# A nanobody against ribosomal protein uL14

The target was uL14, a protein of the large ribosomal subunit of Thermus thermophilus. The site lay across its β-strands and adjoining loops, where a patch of aliphatic side chains is bordered by polar and charged ones, many of them basic.

Target sequence: MIQPQTYLEVADNTGARKIMCIRVLKGSNAKYATVGDVIVASVKEAIPRGAVKEGDVVKAVVVRTKKEVKRPDGSAIRFDDNAAVIINNQLEPRGTRVFGPVARELREKGFMKIVSLAPEVL

Starting nanobody: QVQLQESGGGLVQAGGSLRLSCAASERIDSLLFMGWYRQAPGKEREFVATIFDDGETEYADSVKGRFTISRDNAKNTVYLQMNSLKPEDTAVYYCAAAELRGEELDQYWGQGTQVTVSS

In silico complex, binder last:
Amino acid sequence: MIQPQTYLEVADNTGARKIMCIRVLKGSNAKYATVGDVIVASVKEAIPRGAVKEGDVVKAVVVRTKKEVKRPDGSAIRFDDNAAVIINNQLEPRGTRVFGPVARELREKGFMKIVSLAPEVL
Amino acid sequence: QVQLQESGGGLVQAGGSLRLSCAASERIDSLLFMGWYRQAPGKEREFVATIFDDGETEYADSVKGRFTISRDNAKNTVYLQMNSLKPEDTAVYYCAAAELRGEELDQYWGQGTQVTVSS
């Protein structure tokens, strides 16, 4: 479950490697984020010369969670990590590549560019 | 728009102390965070310290134990107390803040204040 102080891997090529959740942007007073939800996070680890640097505060969309995601048909999915893609205020990816699978909930929530860049949609 | 004004920079000998201030044009208790970054000539900007709206603080490893970030909501001001200064701390120090209005995240920067640490 994604909440403030949760660390996530960055699944894009912005140069950020790890981020920490500061705020969940899921309506008023939301406490937890899941796949397809947007968070505000601080960059905890980044490569040198990347577009996104350590200490930066960014918006990101959660693309994978370790915690099980239940679906309306009764099925469920979970991933091996918690991961996010860094986005701008227009909800577009700031990078040009997405690494690893993304949850199909992103399509339903309108993140079509991220879905198109992902190698798999599960 | 949030306007930020740094002050308190200057020349100090190694081992000395300085206190930087960053005054904000809006209430700082309504900002997601305020923090300090620095840039030495010819180098990339680097993170120094941040204080978040819930009072949590974060520091770069290079300044932990020597620098302390704090805030005074009544004065709309964030402070960076810099102790045990080293020549390597010489840089322009920038104040930054983020405002979260609904789901719009905006970040603002001050103009910077020079800190010079002589050996």

All structures and binding outcomes here were predicted by a computer model of the interface, and none was measured. Numbering runs sequentially along each chain and follows no antibody scheme. Each variant was made from the working design, the best one up to that point.

## CDR3 and its neighbors on the target's strands

The first variant combined L105->W and Q107->Y in CDR3. L105 lay against target V40, V57, V58 and K59, with a backbone hydrogen bond to N89, while Q107 only grazed target V57. The pair was computed to be strongly unfavorable, and the nanobody could no longer be placed with confidence. Tryptophan may have been too bulky for the leucine's site, though the tyrosine could also have contributed.

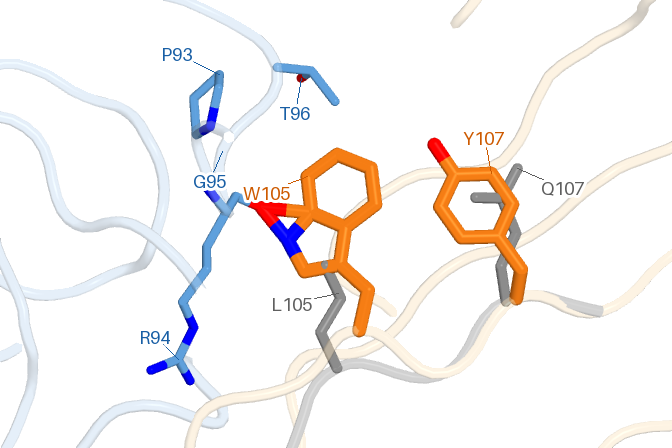
L105->W and Q107->Y near target P93, R94, G95 and T96, with the old binder laid onto the new pose, old side chains in gray, new ones in orange and target residues in blue. In every panel, a dashed line is a polar contact in that particular model; some don't hold up in repeat predictions, and the text doesn't count them.

Next came F52->K and E58->Y in CDR2, with E104->Q in CDR3. F52 had rested on target I22, E58 had formed a salt bridge with target K44, and E104 had hydrogen-bonded to target N89. This set was computed to be unfavorable. Neither K52 nor Y58 held a steady contact, and Q104 touched target N89 without the hydrogen bond. Giving up a nonpolar contact and two polar ones together probably explained the decline.

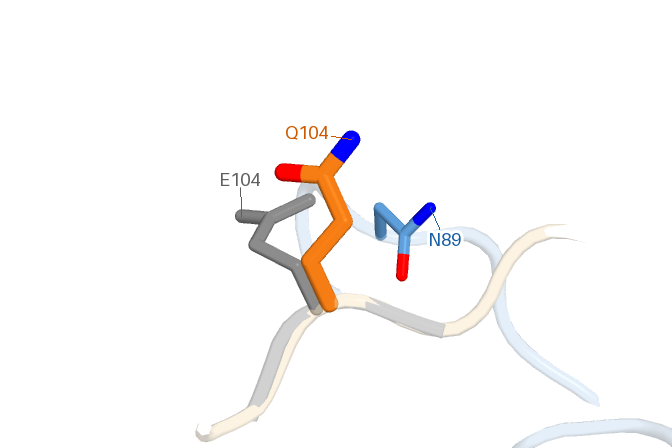
E104->Q beside target N89.

E104->Y, L105->V and D106->N changed three consecutive CDR3 residues. The first two had hydrogen-bonded to target N89, which D106 only brushed. The computed effect was strongly unfavorable, with no reliable pose. Valine is shorter than leucine and branches nearer the backbone, so it may have failed to reach across the target's valines, but its effect was not isolated.

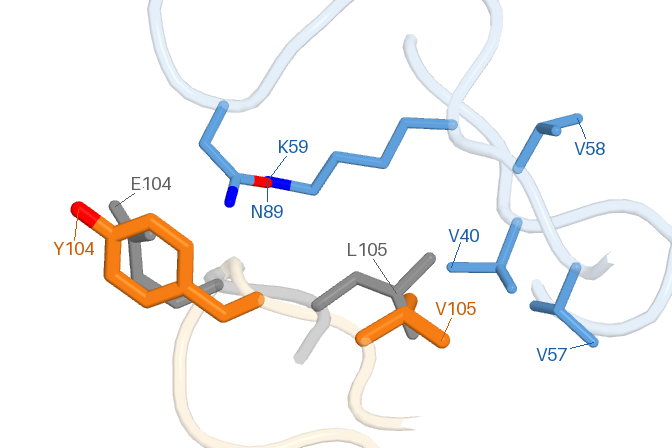
L105->V and E104->Y with target V40, V57, V58, K59 and N89.

Another variant joined F33->I in CDR1 to L105->M and Q107->M. All three original residues met target V57, Q107 only lightly. Together the edits were computed to be unfavorable. M105 retained the leucine's contacts and I33 added target I22, but in the framework Y37 lost its packing against target G55, and E44 its hydrogen bond to the backbone of target R49. Flexible methionine seemed to fit, and the cost may have come from a shift in how the whole nanobody sat.

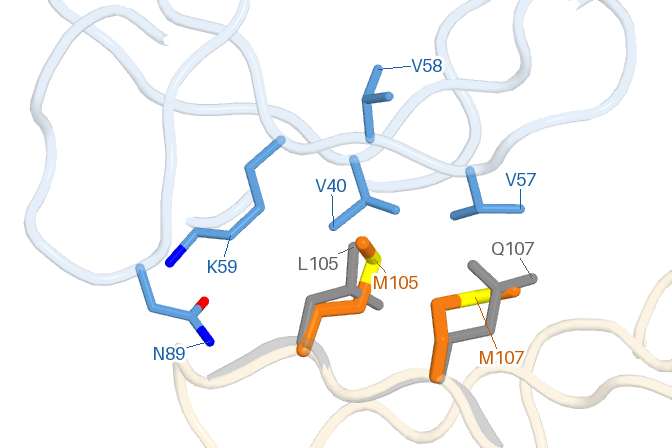
L105->M and Q107->M with target V40, V57, V58, K59 and N89.

## The CDRs around target R23, L25 and V57

L32->Y in CDR1 was paired with D53->Y in CDR2. L32 had skimmed target I22, R23, V40 and V57, and D53 had made a salt bridge with target R23. This variant was computed to be strongly unfavorable and gave no dependable pose. Plausibly, it removed the arginine's charge partner while crowding the area with two rings. The starting sequence remained the working design.

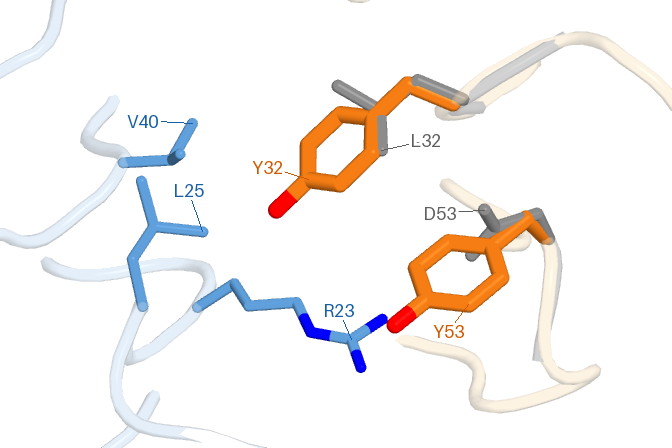
L32->Y and D53->Y near target R23, L25 and V40, with the old binder superposed on the new pose.

F33->L came with E103->Y in CDR3. F33 had leaned on target V57, while E103 lay against target L25 and made a backbone hydrogen bond to K59. The pair was computed to be favorable and became the working design. All those contacts survived, and Y103 added a hydrogen bond to the backbone of target G27. Either that bond or the smaller side chain at binder position 33 could have helped.

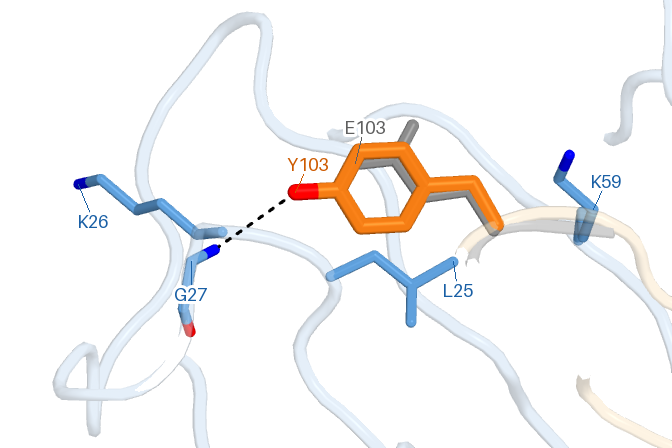
E103->Y with target L25, K26, G27 and K59.

E58->L and L105->D then replaced the acid paired with target K44 and the leucine seated on target V40, V57 and V58. The result was computed to be strongly unfavorable, and the pose became uncertain. Burying a carboxylate among valines strips away its water with little compensation, a likely penalty alongside removal of the salt bridge.

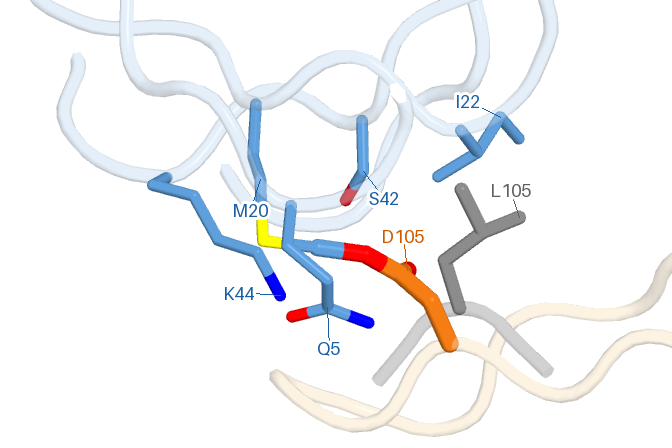
L105->D with target Q5, M20, I22, S42 and K44, the old binder overlaid on the new pose.

The next variant carried L32->V, L33->F, E58->N and E104->L. In the working design, these residues contacted target I22, V57, K44 and N89, respectively. The combination was computed to be strongly unfavorable. Without a trustworthy pose, the contacts could not say why, although the edits had removed two acids with polar partners and restored the larger residue at binder position 33.

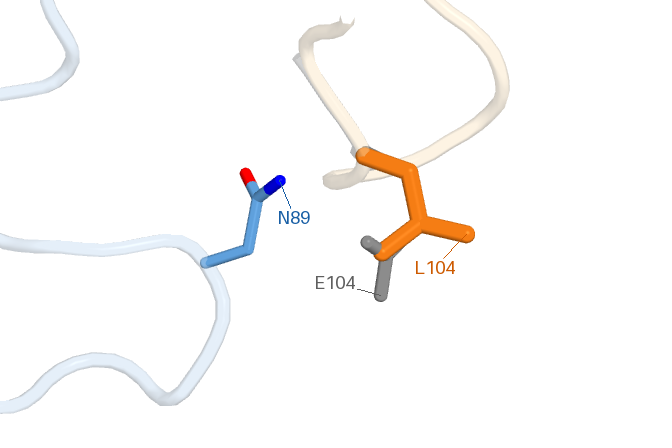
E104->L beside target N89.

L33->A was combined with R101->L and E104->D in CDR3. L33 had touched target V57, R101 had no consistent partner, and E104 had hydrogen-bonded to target N89. These edits were computed to be favorable, and all three were carried forward. A33 and L101 made no steady contact, and D104 touched target N89 without the hydrogen bond, so the contacts did not explain the gain. Removing an arginine may have eased repulsion from this basic surface.

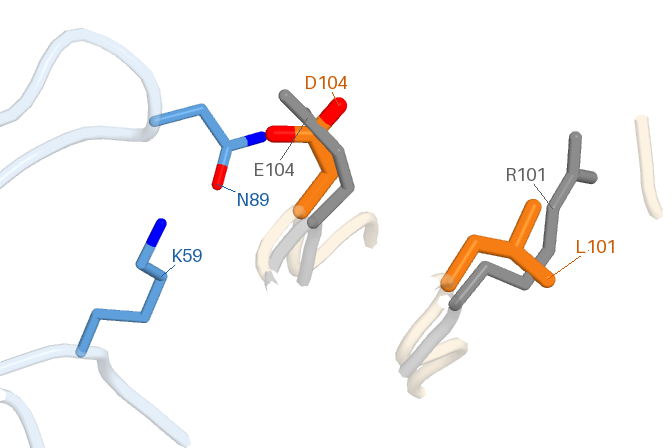
E104->D and R101->L with target K59 and N89.

## CDR2 and CDR3 along the edges of the patch

On that background came E58->F and Y103->E. E58 had a hydrogen bond to target S42 as well as its salt bridge to K44, and Y103 lay on target L25 with a backbone hydrogen bond to K59. The variant was computed to be about neutral and was not kept. F58 settled against target K44, E54 and G55, perhaps compensating for the lost polar bonds. E103 left target L25 but held the backbone bond, which requires no particular side chain.

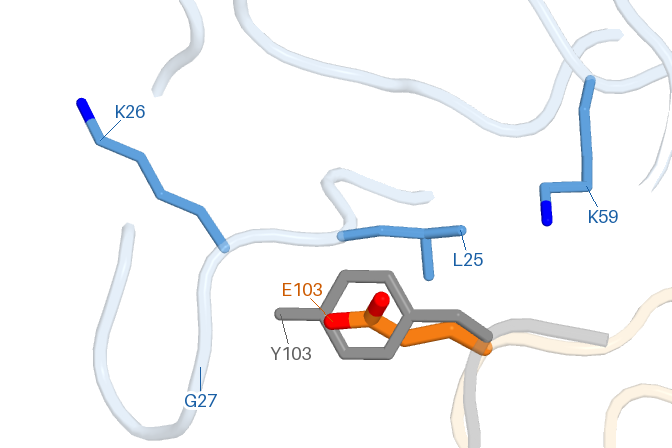
Y103->E with target L25, K26, G27 and K59.

E56->F in CDR2 was tried with A98->I and Y103->W in CDR3. E56 had no regular partner, A98 touched target V57, and Y103 rested on target L25. The computed effect was again roughly neutral, leaving the working design as it was. F56 reached target M20, I98 stayed on target V57, and W103 added target V38. Extra nonpolar contact was apparently not enough in itself.

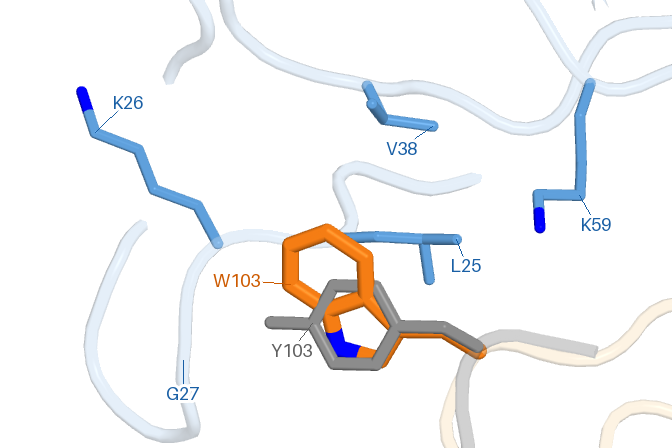
Y103->W with target L25, K26, G27, V38 and K59.

A related variant combined A98->V and Y103->W, at the same contacts with target V57 and L25, with D106->N, where the aspartate now hydrogen-bonded to target N89. It too was computed to make little difference and was set aside. W103 again reached target V38, while N106 kept only a glancing contact with target N89. A gain and a loss may have cancelled, or neither may have mattered much.

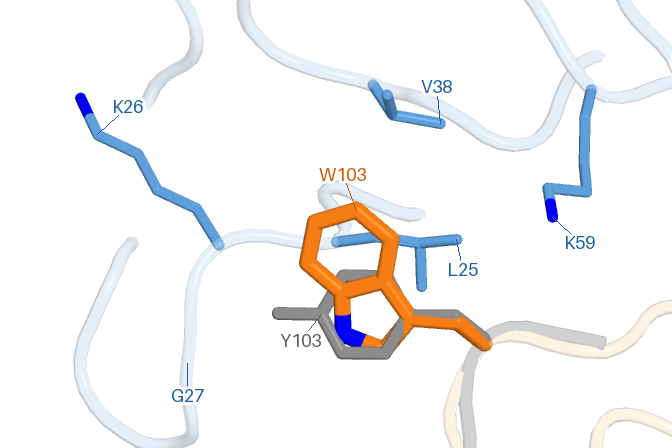
Y103->W in this variant, beside target L25, K26, G27, V38 and K59.

F52->H, E56->F, A98->F and Y103->E were then made together. F52 had lain on target I22, A98 on target V57 and Y103 on target L25, while E56 was unengaged. The set was computed to be favorable and became the working design. H52, F98 and E103 kept those partners, F56 lay across target Q5 and M20, and binder L32 gained contact with target R23. The new phenyl rings may have covered the nonpolar surface more fully, with E103 replacing the negative charge lost at binder position 56, but no single edit could be credited.

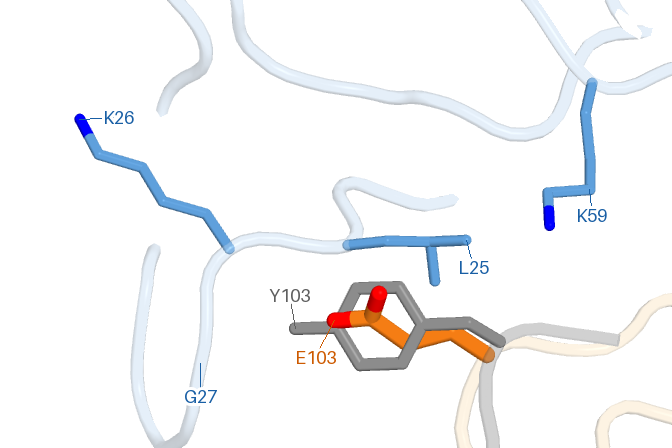
Y103->E in this variant, beside target L25, K26, G27 and K59.

## CDR3 over the valines and CDR2 near target M20

Within CDR3, F98->D, L100->E, D104->N and Q107->M came as a group. F98 had covered target V57, L100 lay against target R23, L25 and V40, D104 touched target N89, and Q107 had no lasting contact. This was computed to be strongly unfavorable, with no convincing placement of the nanobody. Although the site's border is basic, two acids replaced residues facing aliphatic side chains, where charge was probably costly.

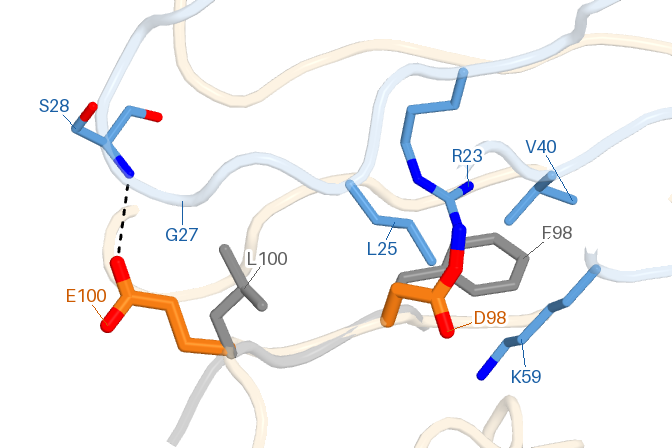
L100->E and F98->D near target R23, L25, V40 and K59, with the old binder laid onto the new pose.

Another variant carried F56->T, F98->L, D104->T and L105->W. F56 had contacted target Q5 and M20, F98 target V57, D104 target N89, and L105 the target's cluster of valines. The edits were computed to be strongly unfavorable and left the pose unresolved. Both variants with tryptophan at binder position 105 had now fared badly, consistent with a size limit, though both included other edits.

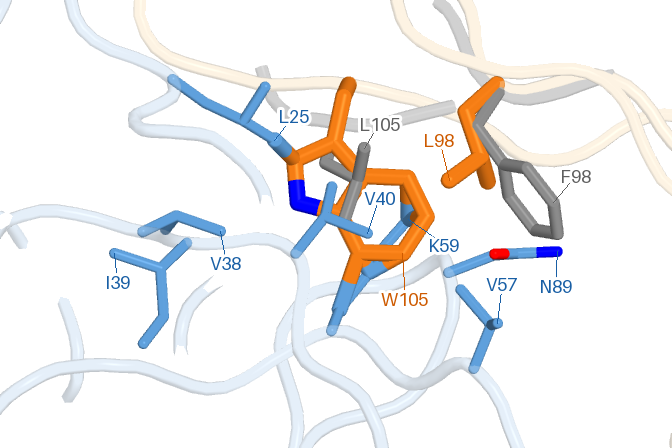
L105->W and F98->L near target L25, V40, V57, K59 and N89, with the old binder superposed on the new pose.

F56->Y and F98->V changed only the rings lying on target Q5 and M20 and on target V57. The computed outcome was unfavorable. Y56 kept target M20 and hydrogen-bonded to K44 but left Q5, and V98 still touched target V57. Binder L32 lost target R23 and V40, while new polar contacts appeared elsewhere, including a salt bridge from binder E44 to target R49. These apparently did not repay the lost packing.

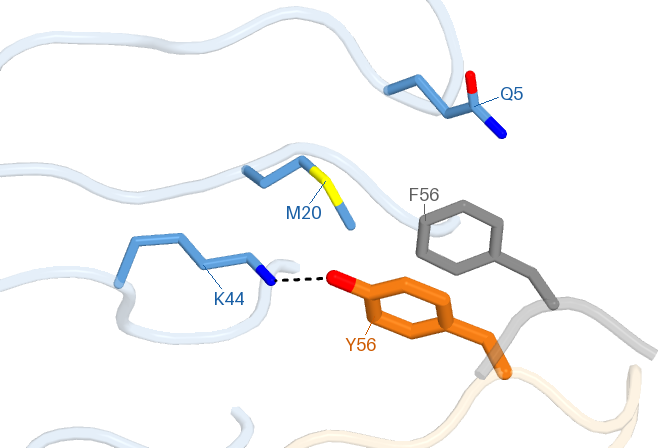
F56->Y with target Q5, M20 and K44.

L100->D and D104->H replaced the leucine spanning target R23, L25 and V40 and the aspartate beside target N89. The pair was computed to be strongly unfavorable, and no reliable pose emerged. As with glutamate earlier, the nearby arginine seemed unable to compensate for an acid facing leucine and valine, although the histidine may have shared the blame.

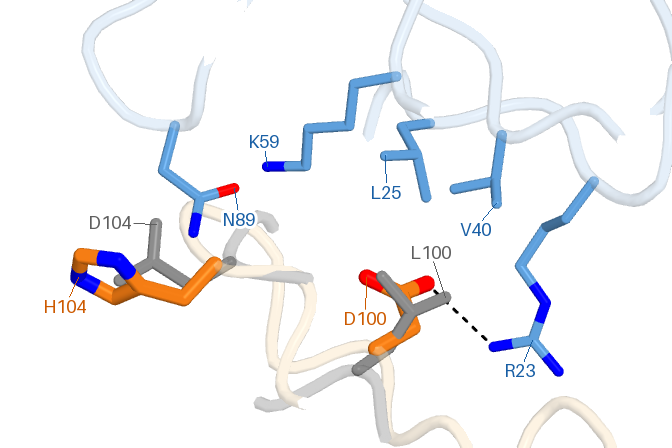
L100->D and D104->H with target R23, L25, V40, K59 and N89.

F56->R and E58->N were combined with F98->I and E103->Y. F56 had covered target Q5 and M20, E58 had bonded to target S42 and K44, and F98 and E103 lay on target V57 and L25, respectively. The variant was computed to be strongly unfavorable. R56 hydrogen-bonded to target Q5 but lost M20, and N58 kept only a hydrogen bond to target K44. I98 and Y103 held their partners, while binder L32 again lost target R23 and V40. Adding an arginine and removing two acids probably suited the basic site poorly, compounding the reduced packing.

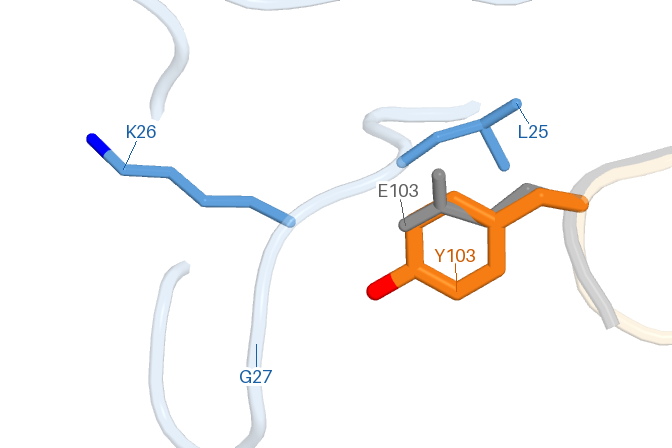
E103->Y beside target L25, K26 and G27.

## The whole interface

The best design overall was the one produced by F52->H, E56->F, A98->F and Y103->E, and it was computed to be far more favorable than the start. Its net edits were F33->A, F52->H, E56->F, A98->F, R101->L and E104->D, with position 103 back at its original glutamate.

Final nanobody: QVQLQESGGGLVQAGGSLRLSCAASERIDSLLAMGWYRQAPGKEREFVATIHDDGFTEYADSVKGRFTISRDNAKNTVYLQMNSLKPEDTAVYYCAAFELLGEDLDQYWGQGTQVTVSS

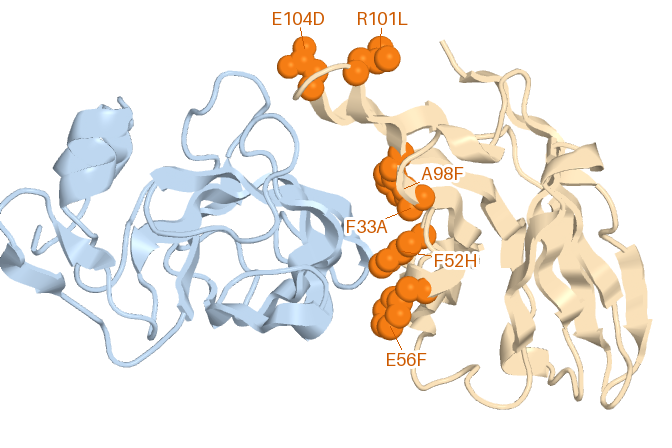
The whole final complex, with the target in pale blue, the binder in pale orange and side chains that differ from the start as orange spheres.

The predictions favored a nonpolar center on the binder: L105 on target V40, V57, V58 and K59, L100 on target R23, L25 and V40, and L32 on target I22, R23 and V40. Phenylalanines at binder positions 56 and 98 extended that cover over target M20 and V57, and did better as a pair than tyrosine and valine. Position 33 could be small, and position 103 accepted glutamate or an aromatic residue while keeping its backbone hydrogen bond to target K59.

Around that center, the predictions favored acids facing the basic border, with binder D53 at target R23, binder E58 at target K44 and binder E44 at target K53, although phenylalanine at 58 was tolerated in one combination. Framework Y37 and F47 added contacts at target G55. Because every variant carried several edits, the things to avoid remain inferences: acids at binder positions 98, 100 or 105, a much larger or shorter side chain at 105, tyrosines together at 32 and 53, and a shift toward positive charge in CDR2.